# A minibinder for a Flavobacteriales dCMP deaminase

The starting design was a 67-residue minibinder of three helices, with no reliably predicted way of sitting on its target, a dCMP deaminase from Flavobacteriales. All structures and binding effects here were computed estimates, which only experiments could confirm.

Target sequence: MNYEIYKKHDDIAYMKLAIEQSKLSFCKKKKVGAVIVQKNQIISCGYNRTPSGFDNICEEKNGVTKWYVIHAEENAILKLSSSSLSCKGASIYVTHFPCQECCKLIYQSTIRRVIYLHEYTKNDQGMVFLKKLKIKIEKLNPGGEIGIRAGLKIQ

Starting binder sequence: DEKEREFEELIEEAEKVVKEKDSEKIKRLYRKIVRFQRKVGDDALLEVKVFKLLIYLRLMYEEIKSQ

Computed backbone of the complex, before any changes:
Amino acid sequence: MNYEIYKKHDDIAYMKLAIEQSKLSFCKKKKVGAVIVQKNQIISCGYNRTPSGFDNICEEKNGVTKWYVIHAEENAILKLSSSSLSCKGASIYVTHFPCQECCKLIYQSTIRRVIYLHEYTKNDQGMVFLKKLKIKIEKLNPGGEIGIRAGLKIQ
Amino acid sequence: DEKEREFEELIEEAEKVVKEKDSEKIKRLYRKIVRFQRKVGDDALLEVKVFKLLIYLRLMYEEIKSQ
């Protein structure tokens, strides 16, 4: 049906935007991006980074990620606390499946759909948690390239 | 507010450098906007707008380079 075809193209387009968001990360080990979408509008976005006011170094000298690095999902969700927008029933597009801690935040923020690109196989507690709570989870398999249309509004 | 005025100036600059089709100027503006984005990271709506401008510049850069 045409509805399913349109939905799949939108999901791929939003995932490409999450990938672009991930490229803004200054973390060296892993770059993660997220966008939150409601009614075909991006209402928030985020990438993994240090908190505001910290330097742009995500890793200790030994390569271990600093404990206070904010995850892309956390970043995107928390920004909505200073906005008039609600993520109730929203979809989150994330380049890597969320860790179990971010899964809690996704549920509690009333997001109801998670679309991800890459597996994170060592975090199966988060997957089970979200499934039990009836959150829709979809792994996106980009079969072909779909360009971002010139109709993106900058306003 | 001052951040919103600064963003409007970035939009005007983006329109100019895209019309000039100067890929090096587009790259420089892109980096400038990334630095700006980090300054406004506590405003979700403005950050989404800034992000859309970054995507626009990347698409225009790739279009120019593909010629």
């Amino acid at each position: 049906m045409n509805y399913e075809i349109y939905k799949k193209h939108d999901d791929i387009a939003y995932m490409k935007l999450a990938i672009e968001q991930s490229k803004l990360s200054f973390c060296k080990k892993k770059k993660v991006g997220a966008v939150i979408v409601q009614k075909n509008q991006i209402i928030s976005c985020g990438y993994n980074r240090t908190p505001s006011g910290f330097d742009n170094i995500c890793e200790e000298k030994n390569g271990v990620t600093k404990w206070y690095v904010i995850h892309a999902e956390e970043n995107a969700i928390l920004k909505l606390s200073s906005s008039s927008l609600s993520c109730k029933g929203a979809s989150i597009y994330v380049t890597h499946f969320p860790c179990q801690e971010c899964c809690k935040l996704i549920y509690q923020s009333t997001i109801r759909r998670v679309i991800y690109l890459h597996e994170y196989t060592k975090n199966d507690q988060g997957m089970v948690f979200l499934k039990k709570l009836k959150i829709k989870i979809e792994k996106l398999n980009p079969g072909g390239e779909i360009g971002i249309r010139a109709g993106l509004k900058i306003q | 507010d001052e951040k919103e005025r600064e963003f409007e100036e970035l939009i005007e600059e983006a329109e100019k450098v895209v019309k000039e089709k100067d890929s090096e100027k587009i790259k420089r503006l892109y980096r400038k906007i990334v630095r700006f984005q980090r300054k406004v990271g506590d405003d979700a709506l403005l950050e989404v707008k800034v992000f859309k401008l970054l995507i626009y510049l990347r698409l225009m850069y790739e279009e120019i380079k593909s010629q």

Each step made one or more replacements in the best design so far and was compared with it.

## The binder's second and third helices

If F51Y was introduced into helix 3, the predicted verdict for binding was impairment. The replacement added a hydroxyl to an already bulky ring. Neither version had a dependable pose, so no contact could explain the decline.

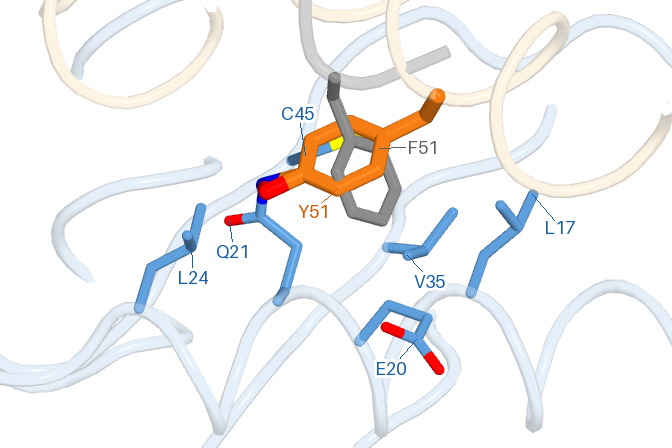
F51Y near target L17, E20, Q21 and C45, with the old side chain gray, the new one orange and target residues blue. Each close-up shows one of several predicted models, with close polar atoms joined by dashes; the text counts only contacts that most of the models share.

Q37R/L45V/V48D gave what was likely a poorer binder than the starting design. It put a positive charge on helix 2 and, on helix 3, shortened one hydrophobic side chain and made another acidic. The placement stayed uncertain, and the three effects could not be separated.

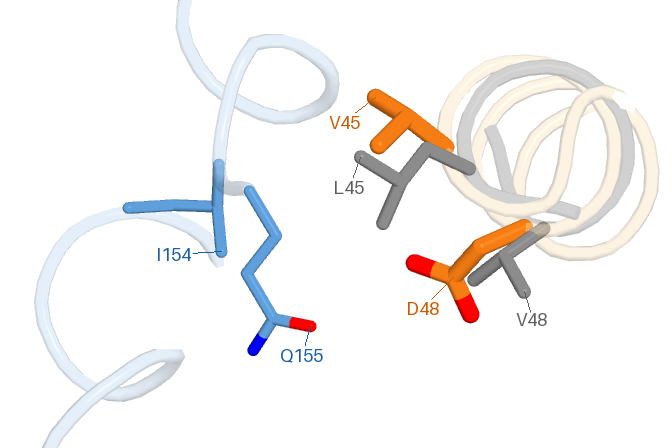
V48D and L45V with target I154 and Q155, the old binder laid onto the new pose.

With Q37A, predicted affinity for the target stayed about where it was. Trimming this polar helix 2 side chain to a methyl group left the binder without a settled position.

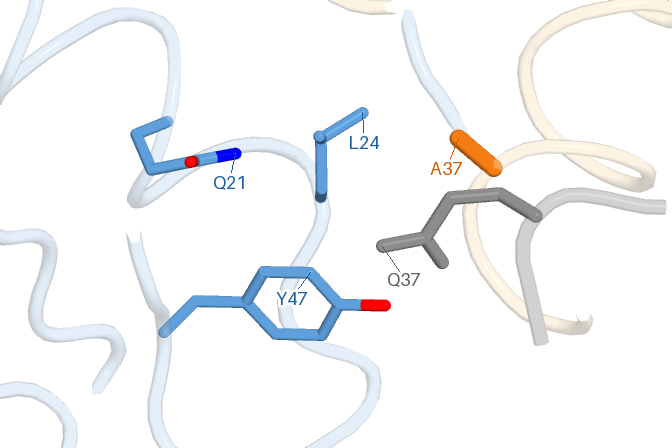
Q37A beside target Q21, L24 and Y47.

A44V left modelled binding essentially unchanged. Valine added a little hydrophobic bulk to helix 3, but still no clear interface emerged.

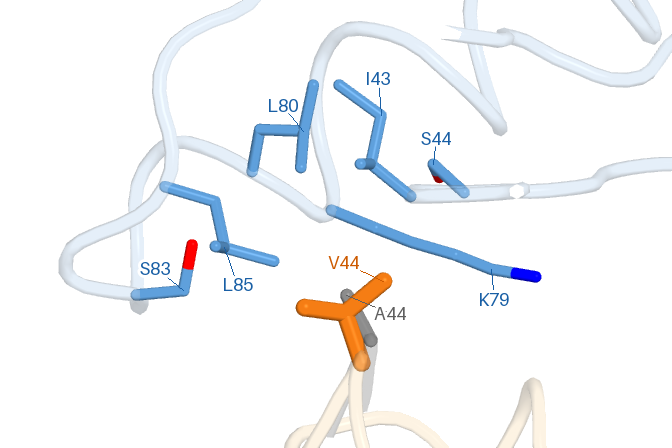
A44V among target I43, S44, K79 and L85.

Taken as a whole, the Q37A/V48L/R58V variant was expected to bind about as tightly as the starting design. It traded polar groups for hydrophobic ones and remained unplaced, so the tie said little about what these positions might do in a formed interface.

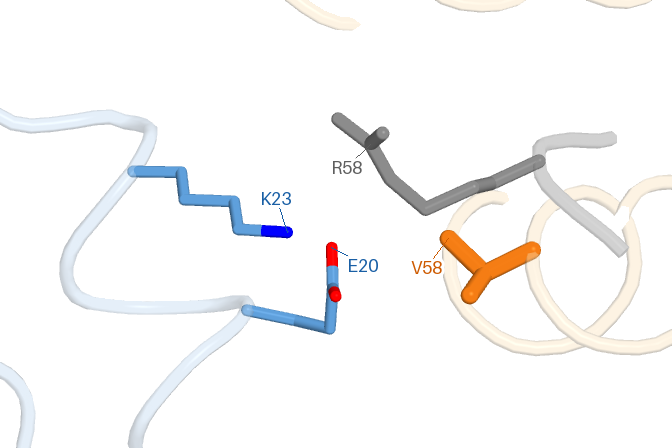
R58V near target E20 and K23.

With F51L in place, predicted affinity increased greatly. The binder now had a credible pose, with its L51 nestled against target L17, E20, Q21 and C45. Since phenylalanine and tyrosine had both failed to give one, this site probably suited a compact, branched side chain better than a rigid ring. F51L was carried forward.

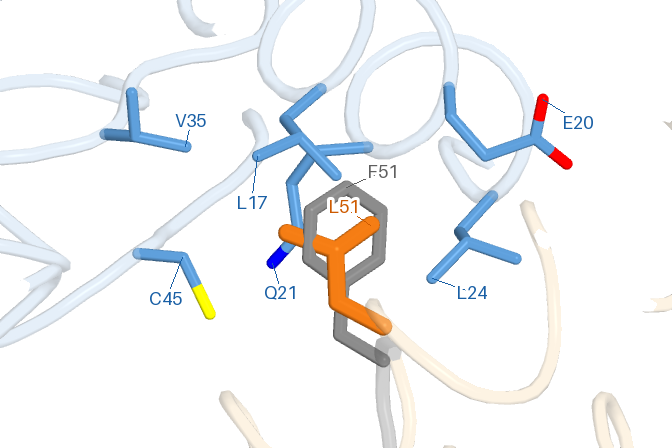
F51L among target L17, E20, Q21, L24, V35 and C45.

## Polar contacts with target Y47, E20 and K79

If Q37F was introduced, binding was predicted to be impaired. The binder's Q37 had rested against target L24 and Y47 and hydrogen-bonded to the latter. Phenylalanine touched both residues but could not make that bond, which suggested that hydrophobic contact alone was not enough here. A new contact between binder E62 and target I148 did not compensate.

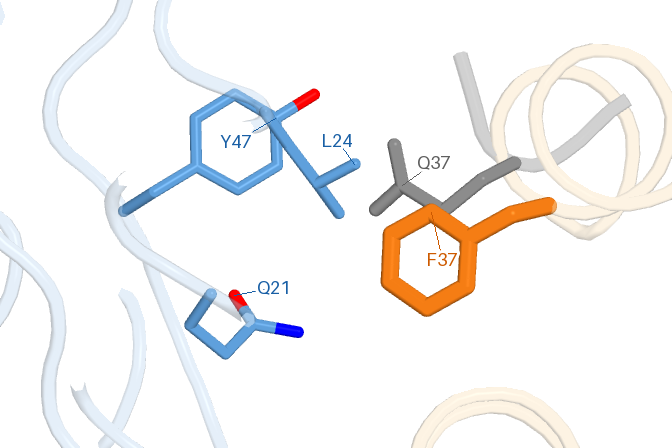
Q37F beside target Q21, L24 and Y47.

Y30W/L59F likely made a far poorer binder than the best design so far. On binder helix 2, Y30 had hydrogen-bonded to target E20 and lain against E20, L152 and I154, while L59 on helix 3 had no lasting contact. The variant lost its defined pose. Exchanging the tyrosine hydroxyl for a larger ring was a plausible cause, although L59F could also have contributed.

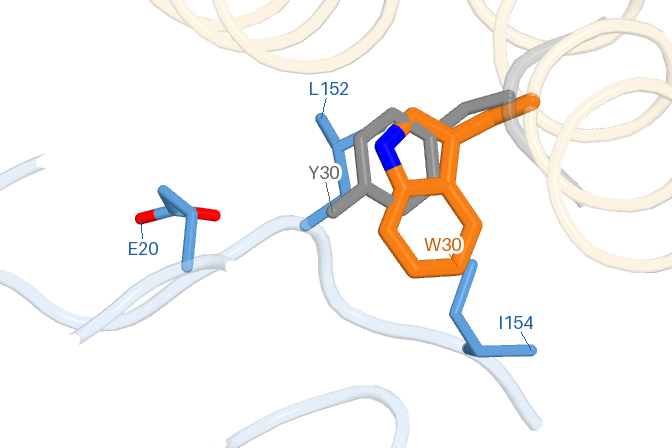
Y30W with target E20, L152 and I154.

With E47L/R58K, computed affinity fell sharply, and the pose again became unreliable. Both replacements hit salt bridges from helix 3: binder E47 had paired with target K79, and binder R58 with target E20. The arginine had also touched target K23, despite their like charges, and hydrogen-bonded to the backbone of target L152. Leucine cannot form a salt bridge, and lysine offers fewer hydrogen-bond donors than arginine, so either could have been responsible.

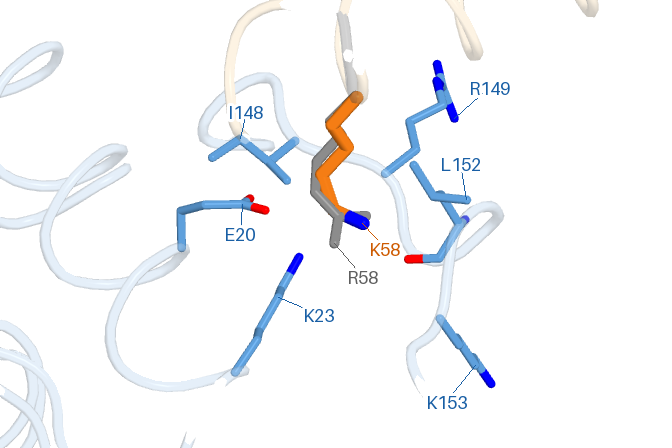
R58K near target E20, K23 and L152, the variant laid onto the earlier design's pose.

E47D strengthened predicted binding. Aspartate kept the salt bridge to target K79 but gave up the glutamate's packing against it. The pose shifted, and the backbone of binder R38 gained a hydrogen bond to target R49. The shorter acid may have let the binder seat itself better while preserving the charge pair. E47D was kept.

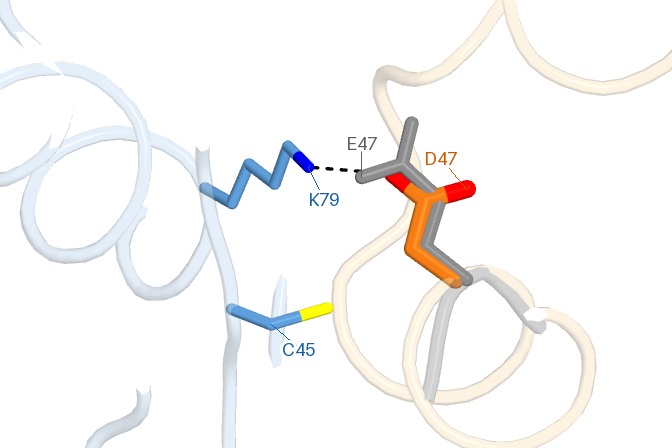
E47D with target C45 and K79.

## The target's N-terminal end

Taken alone, the K52Q variant was modelled to bind more tightly than the best design so far. The lysine on binder helix 3 had only grazed target I42, whereas glutamine lay against target Y3. Binder I11 also reached target Y3, binder E15 met target M1, and binder K27 met target L152. A shorter, neutral side chain perhaps allowed the target's N-terminal end closer to helix 1. K52Q was retained.

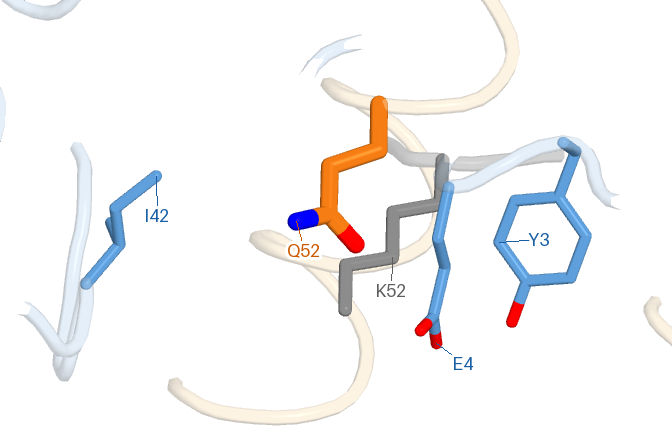
K52Q near target Y3, E4 and I42.

## Around target L24 and R49

In the case of G41E, predicted affinity roughly stayed put. The glycine, in the loop between binder helices 2 and 3, had scarcely brushed target R49 and K79. Glutamate formed a salt bridge with target R49, packed against and hydrogen-bonded to target Y47, and made a backbone hydrogen bond to target K79. However, binder Q37 lost its hold on target Y47, and binder R38 exchanged its bond to target R49 for one to Y47. Gains and losses apparently cancelled, and the replacement was not adopted at this step.

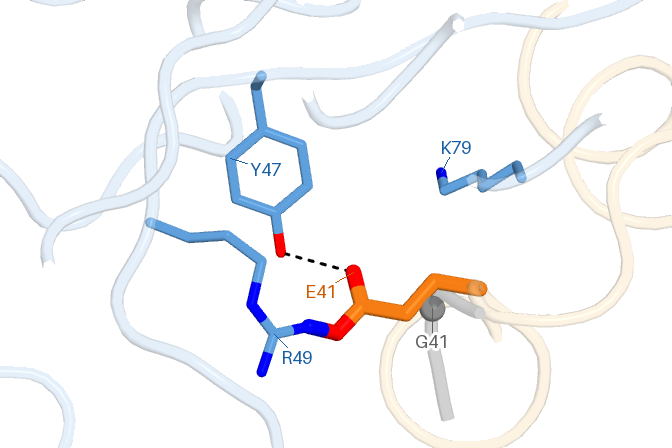
G41E with target Y47, R49 and K79.

If L54V was introduced into helix 3, the computed verdict was severe impairment. Leucine had packed against target L24, while valine made only glancing contact with target E20. Binder Y30 also lost its hydrogen bond to target E20, binder L51 its contact with target L17, and binder R58 its contact with target K23. Valine seemed too short to reach L24, and the surrounding interface loosened.

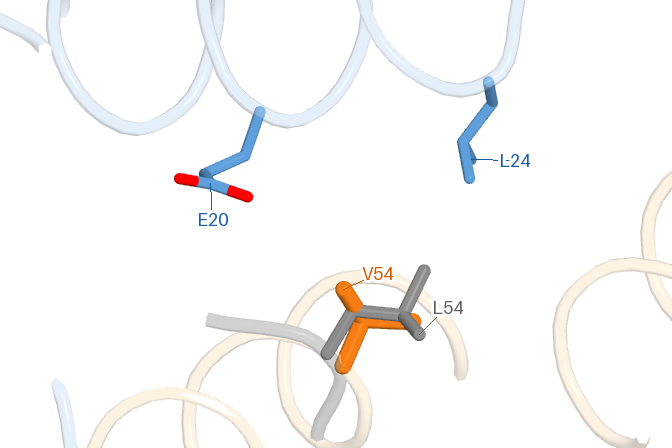
L54V near target E20 and L24.

Q37K/G41E produced what was likely a better binder than the best design so far. Binder E41 made the same contacts as it had alone. Binder K37 still leaned on target L24 but hydrogen-bonded to target Q21, where the glutamine had bonded to Y47. Because G41E alone had been neutral, the lysine made the difference in this setting, perhaps by finding its own partner while E41 occupied target Y47. Q37K was never tried alone, and both replacements went forward.

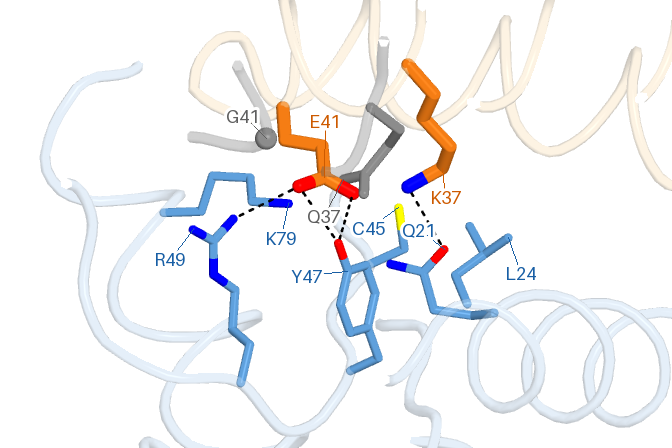
Q37K/G41E with target Q21, L24, Y47, R49 and K79.

## Along the target's K16 to L24 helix

With R38Y/I55L/K65E, predicted affinity rose. On binder helix 2, Y38 kept the arginine's hydrogen bond to the backbone of target L24 and its contact with target F26, but not the bond to target Y47. On helix 3, L55 covered target K16, L17 and E20 as isoleucine had, and position 65 had no stable contact either way. Binder Q52 gained target L17 and I42, and binder I11 gained target M1, while binder K27 and Y30 drew away from the target's C-terminal tail. The contacts did not single out a cause, and all three replacements were kept.

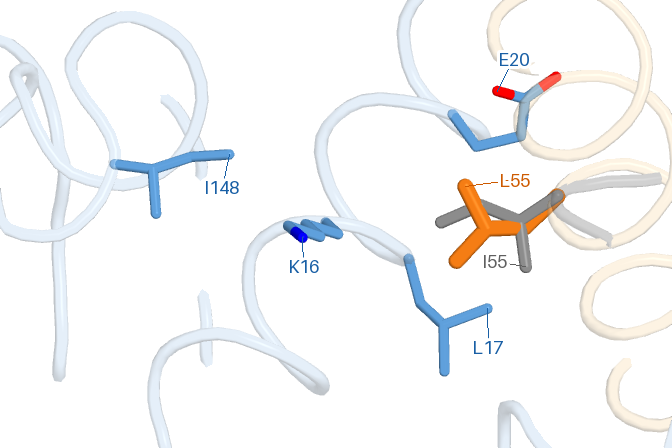
I55L against target K16, L17 and E20.

L54F/L55I/Y56K greatly weakened modelled binding. On helix 3, binder F54 still touched target L24, but binder I55 no longer reached target K16. Binder Y56 had packed against target N2 and Y3, whereas lysine met target I154 instead. The pose moved, and binder K37 lost its bond to target Q21 and came close to the similarly charged target K79. Losing the aromatic contact with the target's N-terminal end may have mattered, but no replacement was isolated, and none was kept.

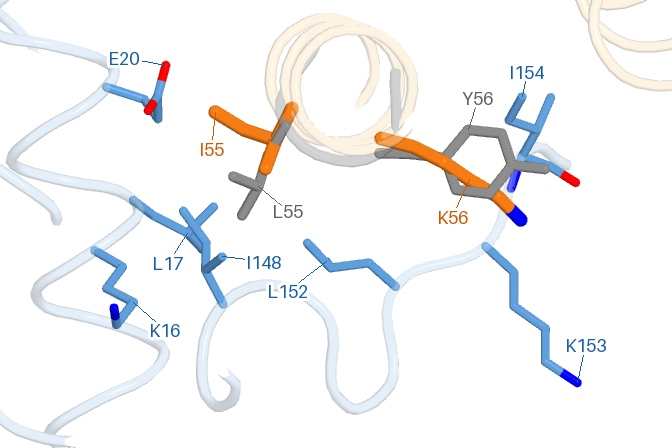
L55I and Y56K with target K16, L17, E20 and I154.

## The whole interface

The best design overall carried Q37K/R38Y/G41E/E47D/F51L/K52Q/I55L/K65E. It had a well-defined modelled interface and was predicted to bind far better than the starting design.

Final binder sequence: DEKEREFEELIEEAEKVVKEKDSEKIKRLYRKIVRFKYKVEDDALLDVKVLQLLLYLRLMYEEIESQ

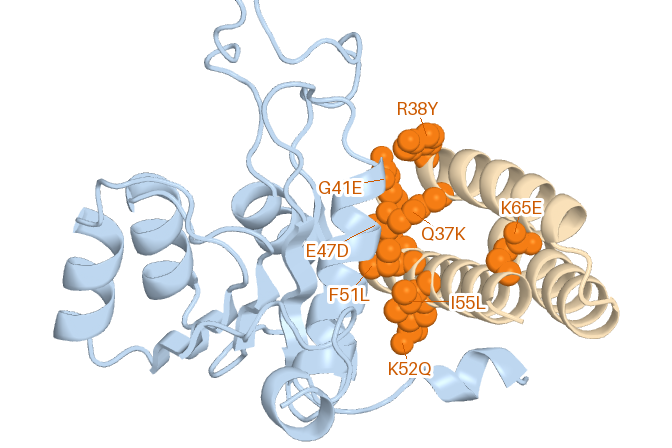
The final complex, with the target pale blue, the binder pale orange and side chains that differ from the start as orange spheres.

The predictions favored an aliphatic core on binder helix 3, with leucines at 51, 54 and 55 against the target helix bearing L17, E20 and L24. The evidence was clearest for 51 and 54. Binder L45 and V48 extended this surface onto the target strand from I42 to C45, while binder I11, a neutral Q52 and an aromatic Y56 met the target's N-terminal region.

Around that core, the predictions favored matched polar partners: a short acid at binder 47 for target K79, and K37 together with E41 for target Q21, Y47 and R49. The preferred designs also kept binder Y30 and R58 on target E20, although neither was tested alone. The models argued against an aromatic ring at binder 51 or 37, against shortening L54, and, less conclusively, against giving up the contacts of Y30, Y56, R58 or the acid at 47.